The target was the pyridoxamine 5'-phosphate oxidase family protein of Dehalogenimonas etheniformans.

Target sequence: MVLRTSKGVAAVRNIIINQLFAVLTTTNANQPHCNLIAFVITDNLKTIVFATIRNTQKYINLVQNPLVSLLIDNRTNQPSDISNASAVTVFGLASEVSDEKARYADQLIQRYPRLAEFIKQADTAIVTISISHYLLSDFHNTKRIKVK

Starting antibody Fv, with each chain numbered sequentially: VH: EVKLHQSGAELVNPGASVKISCKAPGYTSNQYTMEWVKQRPGHGLEWIGEILLVPGITNYNEKFKDKATFTADTSSNTAYMQLSSLTSDDSAVYYCAKGVFRYWGQGTTVTVSS VL: DIELTQSPSSMYASLGERVTITCKASQDIKYYFNWFQQKPGKSPKTLIYHNDDLGDGVPSRFSGSGSGQDYSLIISSLEFEDMGIYYCLQSRNYPFTFGGGTKLELK

Folding the sequences together gives this model.
Amino acid sequence: MVLRTSKGVAAVRNIIINQLFAVLTTTNANQPHCNLIAFVITDNLKTIVFATIRNTQKYINLVQNPLVSLLIDNRTNQPSDISNASAVTVFGLASEVSDEKARYADQLIQRYPRLAEFIKQADTAIVTISISHYLLSDFHNTKRIKVK
Amino acid sequence: EVKLHQSGAELVNPGASVKISCKAPGYTSNQYTMEWVKQRPGHGLEWIGEILLVPGITNYNEKFKDKATFTADTSSNTAYMQLSSLTSDDSAVYYCAKGVFRYWGQGTTVTVSS
Amino acid sequence: DIELTQSPSSMYASLGERVTITCKASQDIKYYFNWFQQKPGKSPKTLIYHNDDLGDGVPSRFSGSGSGQDYSLIISSLEFEDMGIYYCLQSRNYPFTFGGGTKLELK
């Protein structure tokens, strides 16, 4: 089901912008791999930016297969999550930035000042995810959302 | 060059509260941390704390935790600092700064009448 | 809290002179180190951020260096407009702290 309402897009935005970290999923052949990333998202909800050391499993995986997903949720680790928690799954294509690397790095540093040393290392890649669509879900329902 | 614009000077009575605004240009992203700094003659510069505008996460210098409260209006790209229970020790110039102290506001002078 | 000890507290220098201001931290800072200039009645202006990155519009005669606990701001050839007070700042550990300042005056 594809939901294109402004309410669906607003719900996706609210969950994403209110979380500091996302779970990135990459694959090595048929083996999924998950890890946390710090990220920024563009205002139009079409691009996510993150940084990674090139000598990591997530980087090796995304170079071999650029199809990635992210999970971002609003759980509080309380029983009320059963009724109130929602998650956003992001689907897209990962690509290492070659142009404008400094601009993207600066955006990440502005949000995560304490990661400046990590982000500025020579062996750190800046990666964009070009987003194809979202799934907005809770324990009862799932809705597909595509941002035009 | 990012220019931060702060609200104007304040002359206030002891025990009152004041709210200082700091606006970043509308063309800049709101996904950043705003820092707040106090400067008094003879006391140097003191870090009050910071707010990550989205999602509004705050971190306060323990010295100012009961004095300052940070909020933000992300749609207008504006951070706020409220100072409560003002005393003469709160008379100072207050600055905002962005980009890990790369860009500074022009300052807001607060004078608490004696 | 990390203490920053700035030296000298004040100095006189001549136009064209190489000026060095130092800042010693009570522990290792690395990239989380800034230098600011403040002129009378004005807001601070960032000269150097992230230890050695030059601020926007800052002349190339300014440079930052250092590692571990010892950091320096260098003005390669002093100009009249460089008069003012200089501060260091660490943003490595909370709470962020400033040096006491160095007042630079023309000889």

No binding was measured; every structure and effect described here was computed.

## Heavy T33->P

The heavy T33->P mutant's predicted grip on the target was looser than before, and it was set aside. In CDR-H1 of the parent, the starting design, T33 made a backbone-to-backbone hydrogen bond with target Q110. Proline has no amide hydrogen to donate, but the mutant had no reliable pose, so the cause remained uncertain.

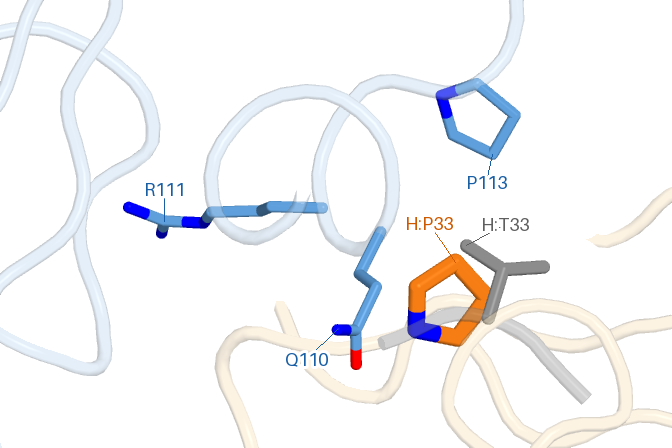
Heavy T33->P beside target Q110, R111 and P113, with the old side chain gray, the new one orange and target residues blue. The close-ups each come from a single predicted structure, whose polar contacts are dashed; a bond that most other predictions lack is treated as absent in the text.

## Light R92->Y

Light R92->Y, in CDR-L3, was a predicted loss for binding and was dropped. R92 had hydrogen-bonded to target R114 through its backbone, and the mutant could not be placed with confidence. Tyrosine offers the same backbone groups, which suggested that the side chain's charge or shape mattered.

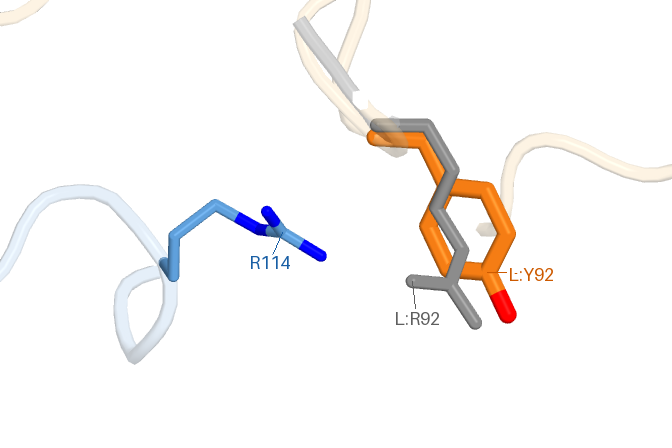
Light R92->Y beside target R114.

## Heavy V54->Y and light D53->Y

There was reason to expect that heavy V54->Y with light D53->Y weakened binding, so the parent stayed. V54, in CDR-H2, had rested against target I17, while D53, in CDR-L2, formed a salt bridge with target K120. No dependable pose emerged. Either crowding at the first site or the missing charge at the second could have been responsible.

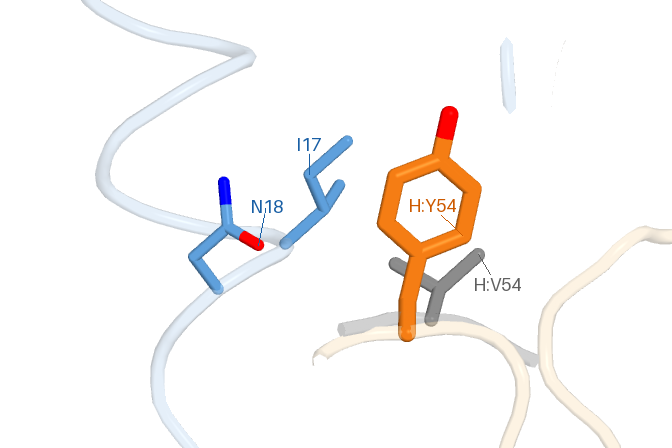
Heavy V54->Y beside target I17 and N18.

## Heavy N30->S and light F96->Y

The mutant carrying heavy N30->S and light F96->Y had a tighter predicted grip and became the parent. Neither residue at heavy 30, in CDR-H1, held a lasting contact, and both rings at light 96, in CDR-L3, only grazed target R114. Tyrosine added a hydroxyl near that arginine, but the contacts did not account for the gain.

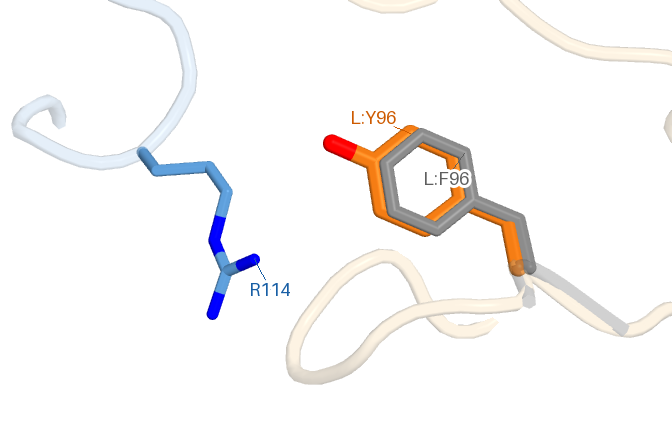
Light F96->Y beside target R114.

## Heavy Y32->W and T33->G

Heavy Y32->W with T33->G was a large predicted loss and was rejected. These CDR-H1 neighbors had gripped the end of a target helix: Y32 lay against Q110, while T33 bonded to its backbone and touched P113. The mutant found no convincing pose. A bulkier ring, a more flexible backbone or both may have unsettled the loop.

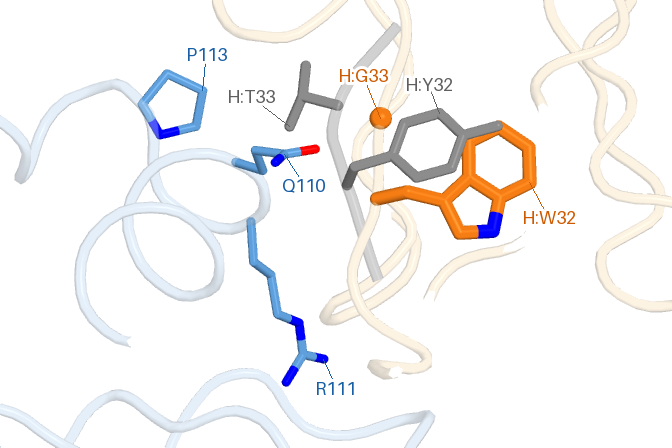
Heavy Y32->W and T33->G, laid onto the parent's pose, beside target Q110, R111 and P113.

## Light Y31->H and N93->Y

Light Y31->H with N93->Y was expected to weaken binding, and neither was kept. Y31, in CDR-L1, had covered target A116, E117 and K120, whereas N93, in CDR-L3, only brushed target R114. The mutant's placement was uncertain. Histidine's smaller ring might have covered the helix less well, though the two substitutions could not be separated.

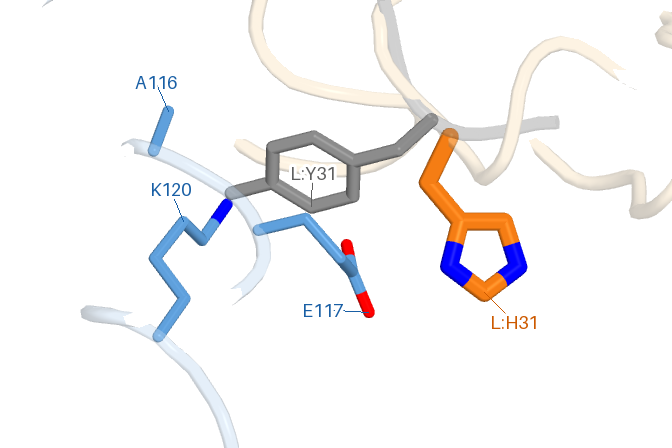
Light Y31->H beside target A116, E117 and K120.

## Heavy V54->A and light H50->S

With heavy V54->A and light H50->S, the modelled grip tightened, and this mutant became the parent. A54 still touched target I17 but lacked valine's backbone hydrogen bond to target R111. In CDR-L2, H50 had skimmed target I109, A116 and K120; serine skimmed only K120. Light Y32 took over from light Y31 against target A116, and light Y49 reached target D106. The smaller side chains may have let these neighboring rings settle.

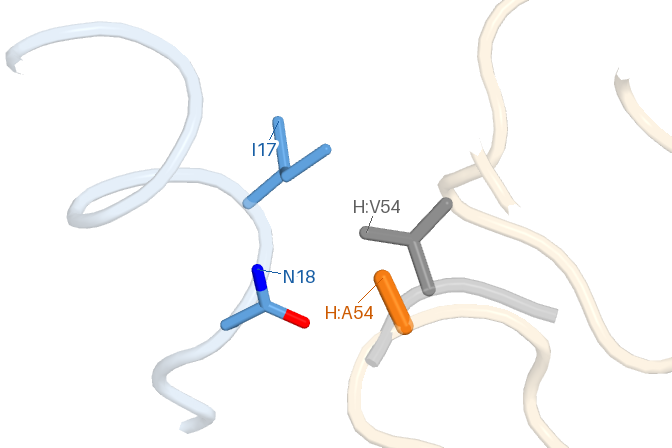
Heavy V54->A beside target I17 and N18.

## Heavy T33->F

Heavy T33->F was roughly binding-neutral in the prediction, and the parent was retained. Phenylalanine kept the packing against target P113 but lost the backbone bond with target Q110. Heavy A54 gained a backbone hydrogen bond to target R111, while light Y49 left target D106. The Q110 bond thus appeared replaceable.

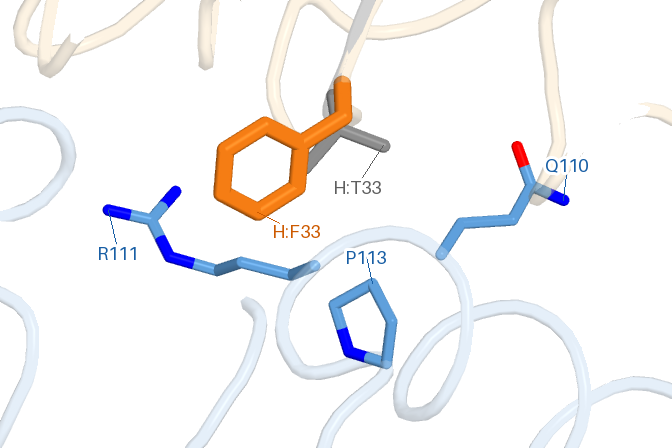
Heavy T33->F beside target Q110, R111 and P113.

## Heavy P55->T and K98->Y

There was reason to expect much weaker binding from heavy P55->T with K98->Y, and the pair was discarded. In CDR-H2, position 55 shifted from target N18 to L20. In CDR-H3, K98 had hydrogen-bonded to target Q110, whereas tyrosine made no stable contact. Heavy T33 also let go of target Q110 and P113. New packing by heavy Y32 on target R111 and heavy L52 on target L20 apparently could not compensate.

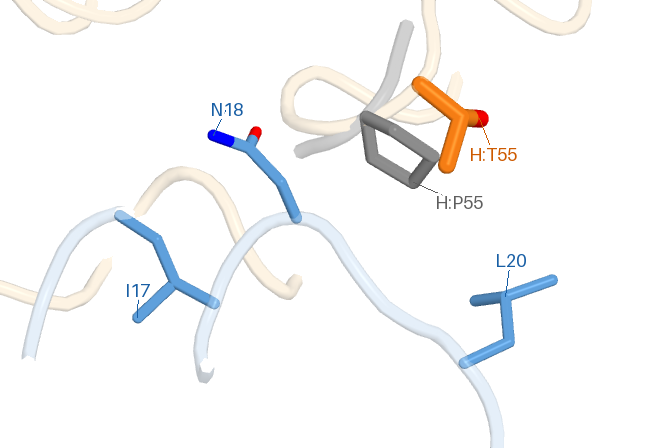
Heavy P55->T beside target I17, N18 and L20.

## Light Y31->N

The light Y31->N mutant's computed grip was looser than the parent's, so tyrosine stayed. The ring had lain against target K120; asparagine touched target E117 instead. Light K30 lost its salt bridge to E117 and heavy Q31 its packing on target R111, although light S50 engaged target K120 and light Y32 met target R114. A broad ring probably suited lysine's long aliphatic stem better than a short amide did.

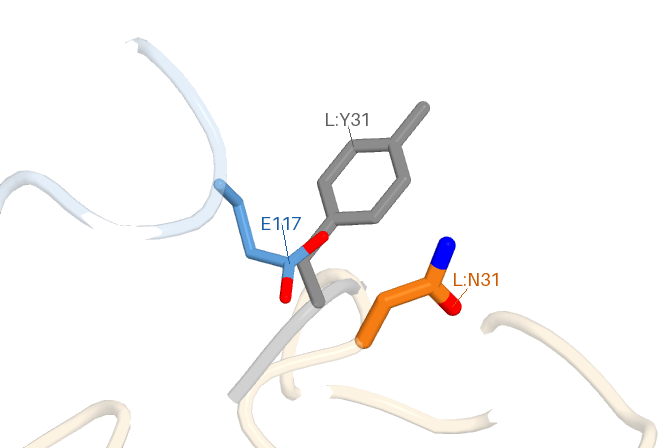
Light Y31->N beside target E117, with the parent laid onto the mutant's pose.

## Light K30->L and Y96->L

Light K30->L with Y96->L was a large computed loss and went no further. Leucine at 30, in CDR-L1, gave up the salt bridge and packing with target E117. Y96, which in this parent packed against and hydrogen-bonded to target R114, gave way to a glancing contact. R114 gained bonds to heavy E50 and light Y94 but lost the one to light R92. Disturbance around this arginine was a plausible cause, though neither substitution was isolated.

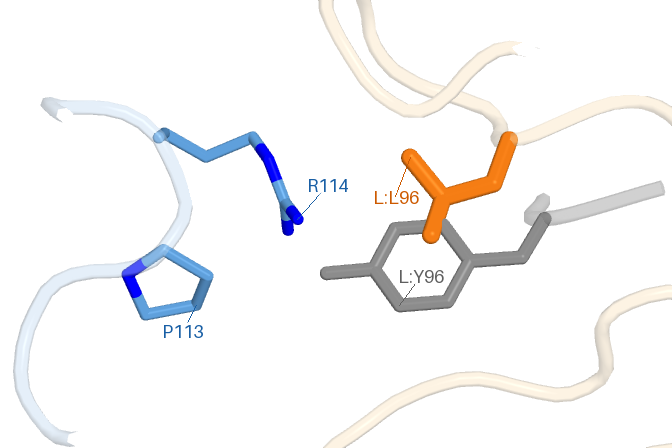
Light Y96->L beside target P113 and R114.

## Light R92->E

Light R92->E was expected to make binding far weaker and was not adopted. The parent's backbone bond to target R114 gave way to a model with no trustworthy pose. Reversing the charge near target E117 may have introduced repulsion, which would fit a larger penalty than neutral tyrosine had incurred.

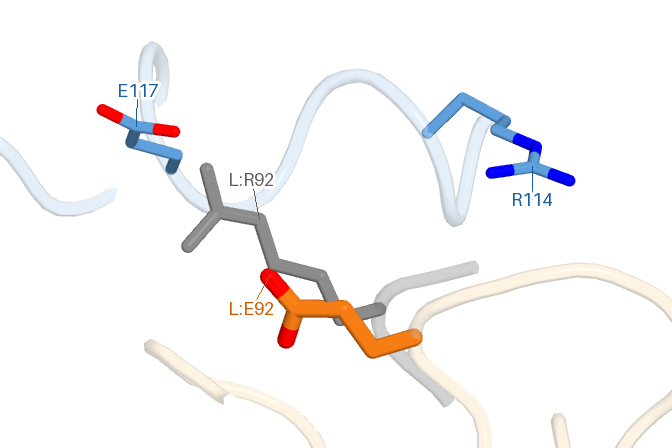
Light R92->E beside target R114 and E117.

## Light K30->S

The light K30->S mutant's predicted grip was tighter, and it became the parent. Lysine had packed against target E117 and formed a salt bridge with it, while serine made no persistent contact. The contacts left the gain unexplained, but the bridge was evidently dispensable. Exposed ion pairs often yield little once desolvation and lost side-chain freedom are paid for.

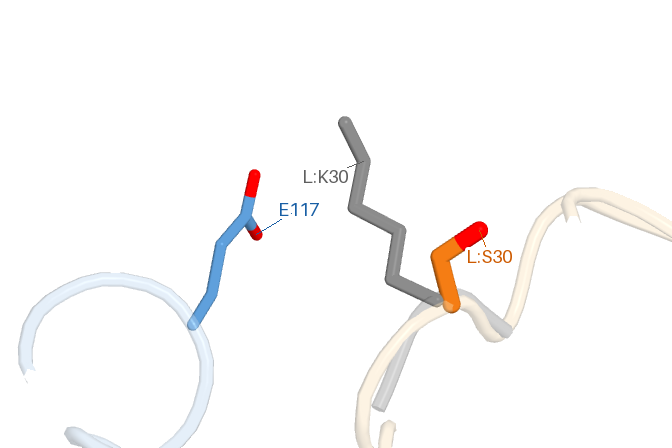
Light K30->S beside target E117.

## Light R92->L

Light R92->L was a modelled loss for binding, and arginine remained. In this parent, R92 made both the backbone bond to target R114 and a salt bridge with target E117. Leucine preserved only the backbone bond. Together with the tyrosine and glutamate mutants, this pointed to a preference for positive charge here.

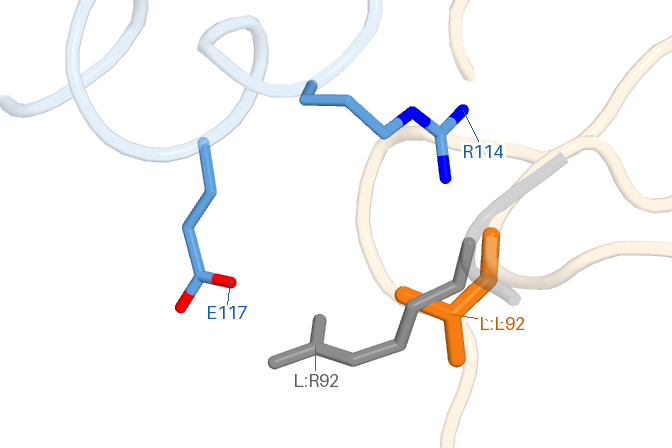
Light R92->L beside target R114 and E117.

## Heavy T33->P and light N93->D

There was reason to expect stronger binding from heavy T33->P with light N93->D, and both were carried forward. P33 surrendered the backbone bond with target Q110 and the packing on P113, only brushing Q110 and R111. Heavy Y27 gained packing on target R13 and backbone bonds to R13 and D43, while heavy S29, L52 and P55 lost contacts. D93, like asparagine, merely grazed target R114, though its charge might have complemented it. Proline alone had fared worse in the starting design, so its effect seemed to depend on D93 or on the intervening substitutions.

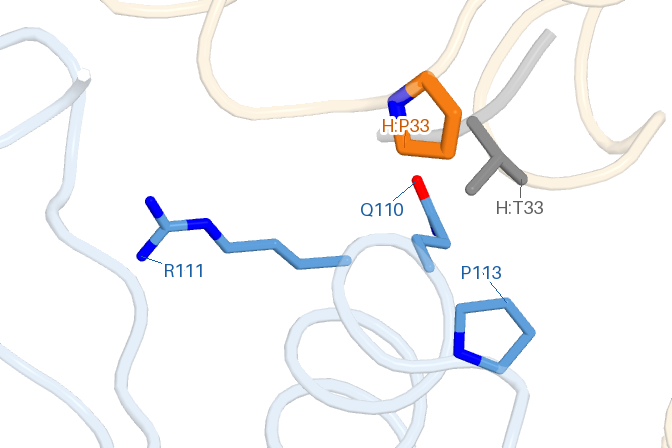
Heavy T33->P beside target Q110, R111 and P113.

## Light Y31->K and S50->H

The mutant with light Y31->K and S50->H had a much looser predicted grip, and the parent stood. Y31 had packed against target E117 and K120, and S50 had lightly touched target I109 and K120; neither replacement held a contact. Light Y49 left target D106, and heavy T74 and N77 lost their bonds to target R13, although heavy P55 regained target N18. Losing the ring and restoring bulk at 50 could both have contributed.

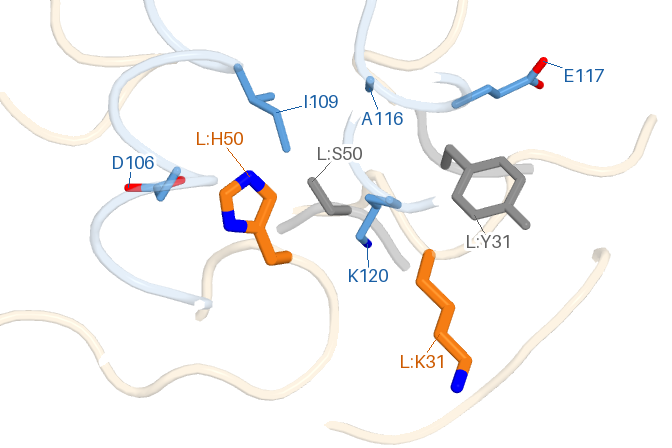
Light S50->H and Y31->K beside target D106, I109, A116, E117 and K120.

## What the predictions favored

The best design combined heavy N30->S, T33->P and V54->A with light K30->S, H50->S, N93->D and F96->Y. Its interface was confidently modelled, and its predicted binding was far better than at the start.

Final sequence: VH: EVKLHQSGAELVNPGASVKISCKAPGYTSSQYPMEWVKQRPGHGLEWIGEILLAPGITNYNEKFKDKATFTADTSSNTAYMQLSSLTSDDSAVYYCAKGVFRYWGQGTTVTVSS VL: DIELTQSPSSMYASLGERVTITCKASQDISYYFNWFQQKPGKSPKTLIYSNDDLGDGVPSRFSGSGSGQDYSLIISSLEFEDMGIYYCLQSRDYPYTFGGGTKLELK

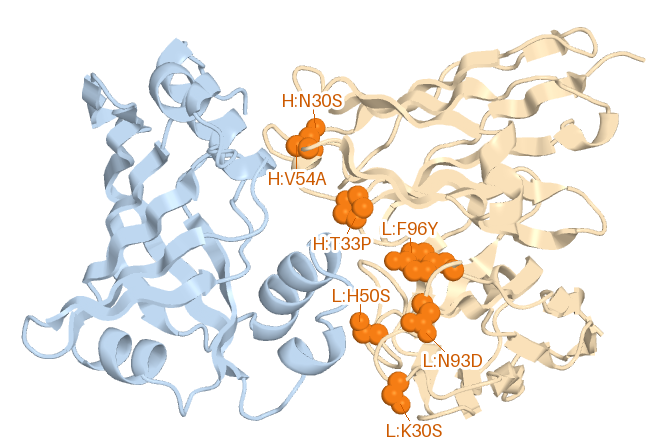
The final complex, with the target pale blue, the binder pale orange and side chains that differ from the start as orange spheres.

CDR-H1 carried much of the modelled interface. Heavy Y27, T28 and Q31 combined packing with hydrogen bonds around target R13, I17 and V40 to D43, while heavy Y32 engaged target Q107, Q110 and R111. Light Y31, Y32, Y49 and Y94 laid aromatic rings against target D106 and the stretch from R114 to K120. Heavy R102 paired with target D106, and light D53 with target K120. Most of these positions were never varied alone.

The clearest predicted preferences were arginine at light 92, near target R114 and E117; tyrosine at light 31, against target K120; and serine over lysine at light 30. Small residues at heavy 54 and light 50 were favored as a pair, and tyrosine at light 96 only in combination. Heavy 33 depended on its context. The predictions argued against removing or, above all, reversing the charge at light 92, replacing the light 31 ring, and assuming that every salt bridge was worth keeping.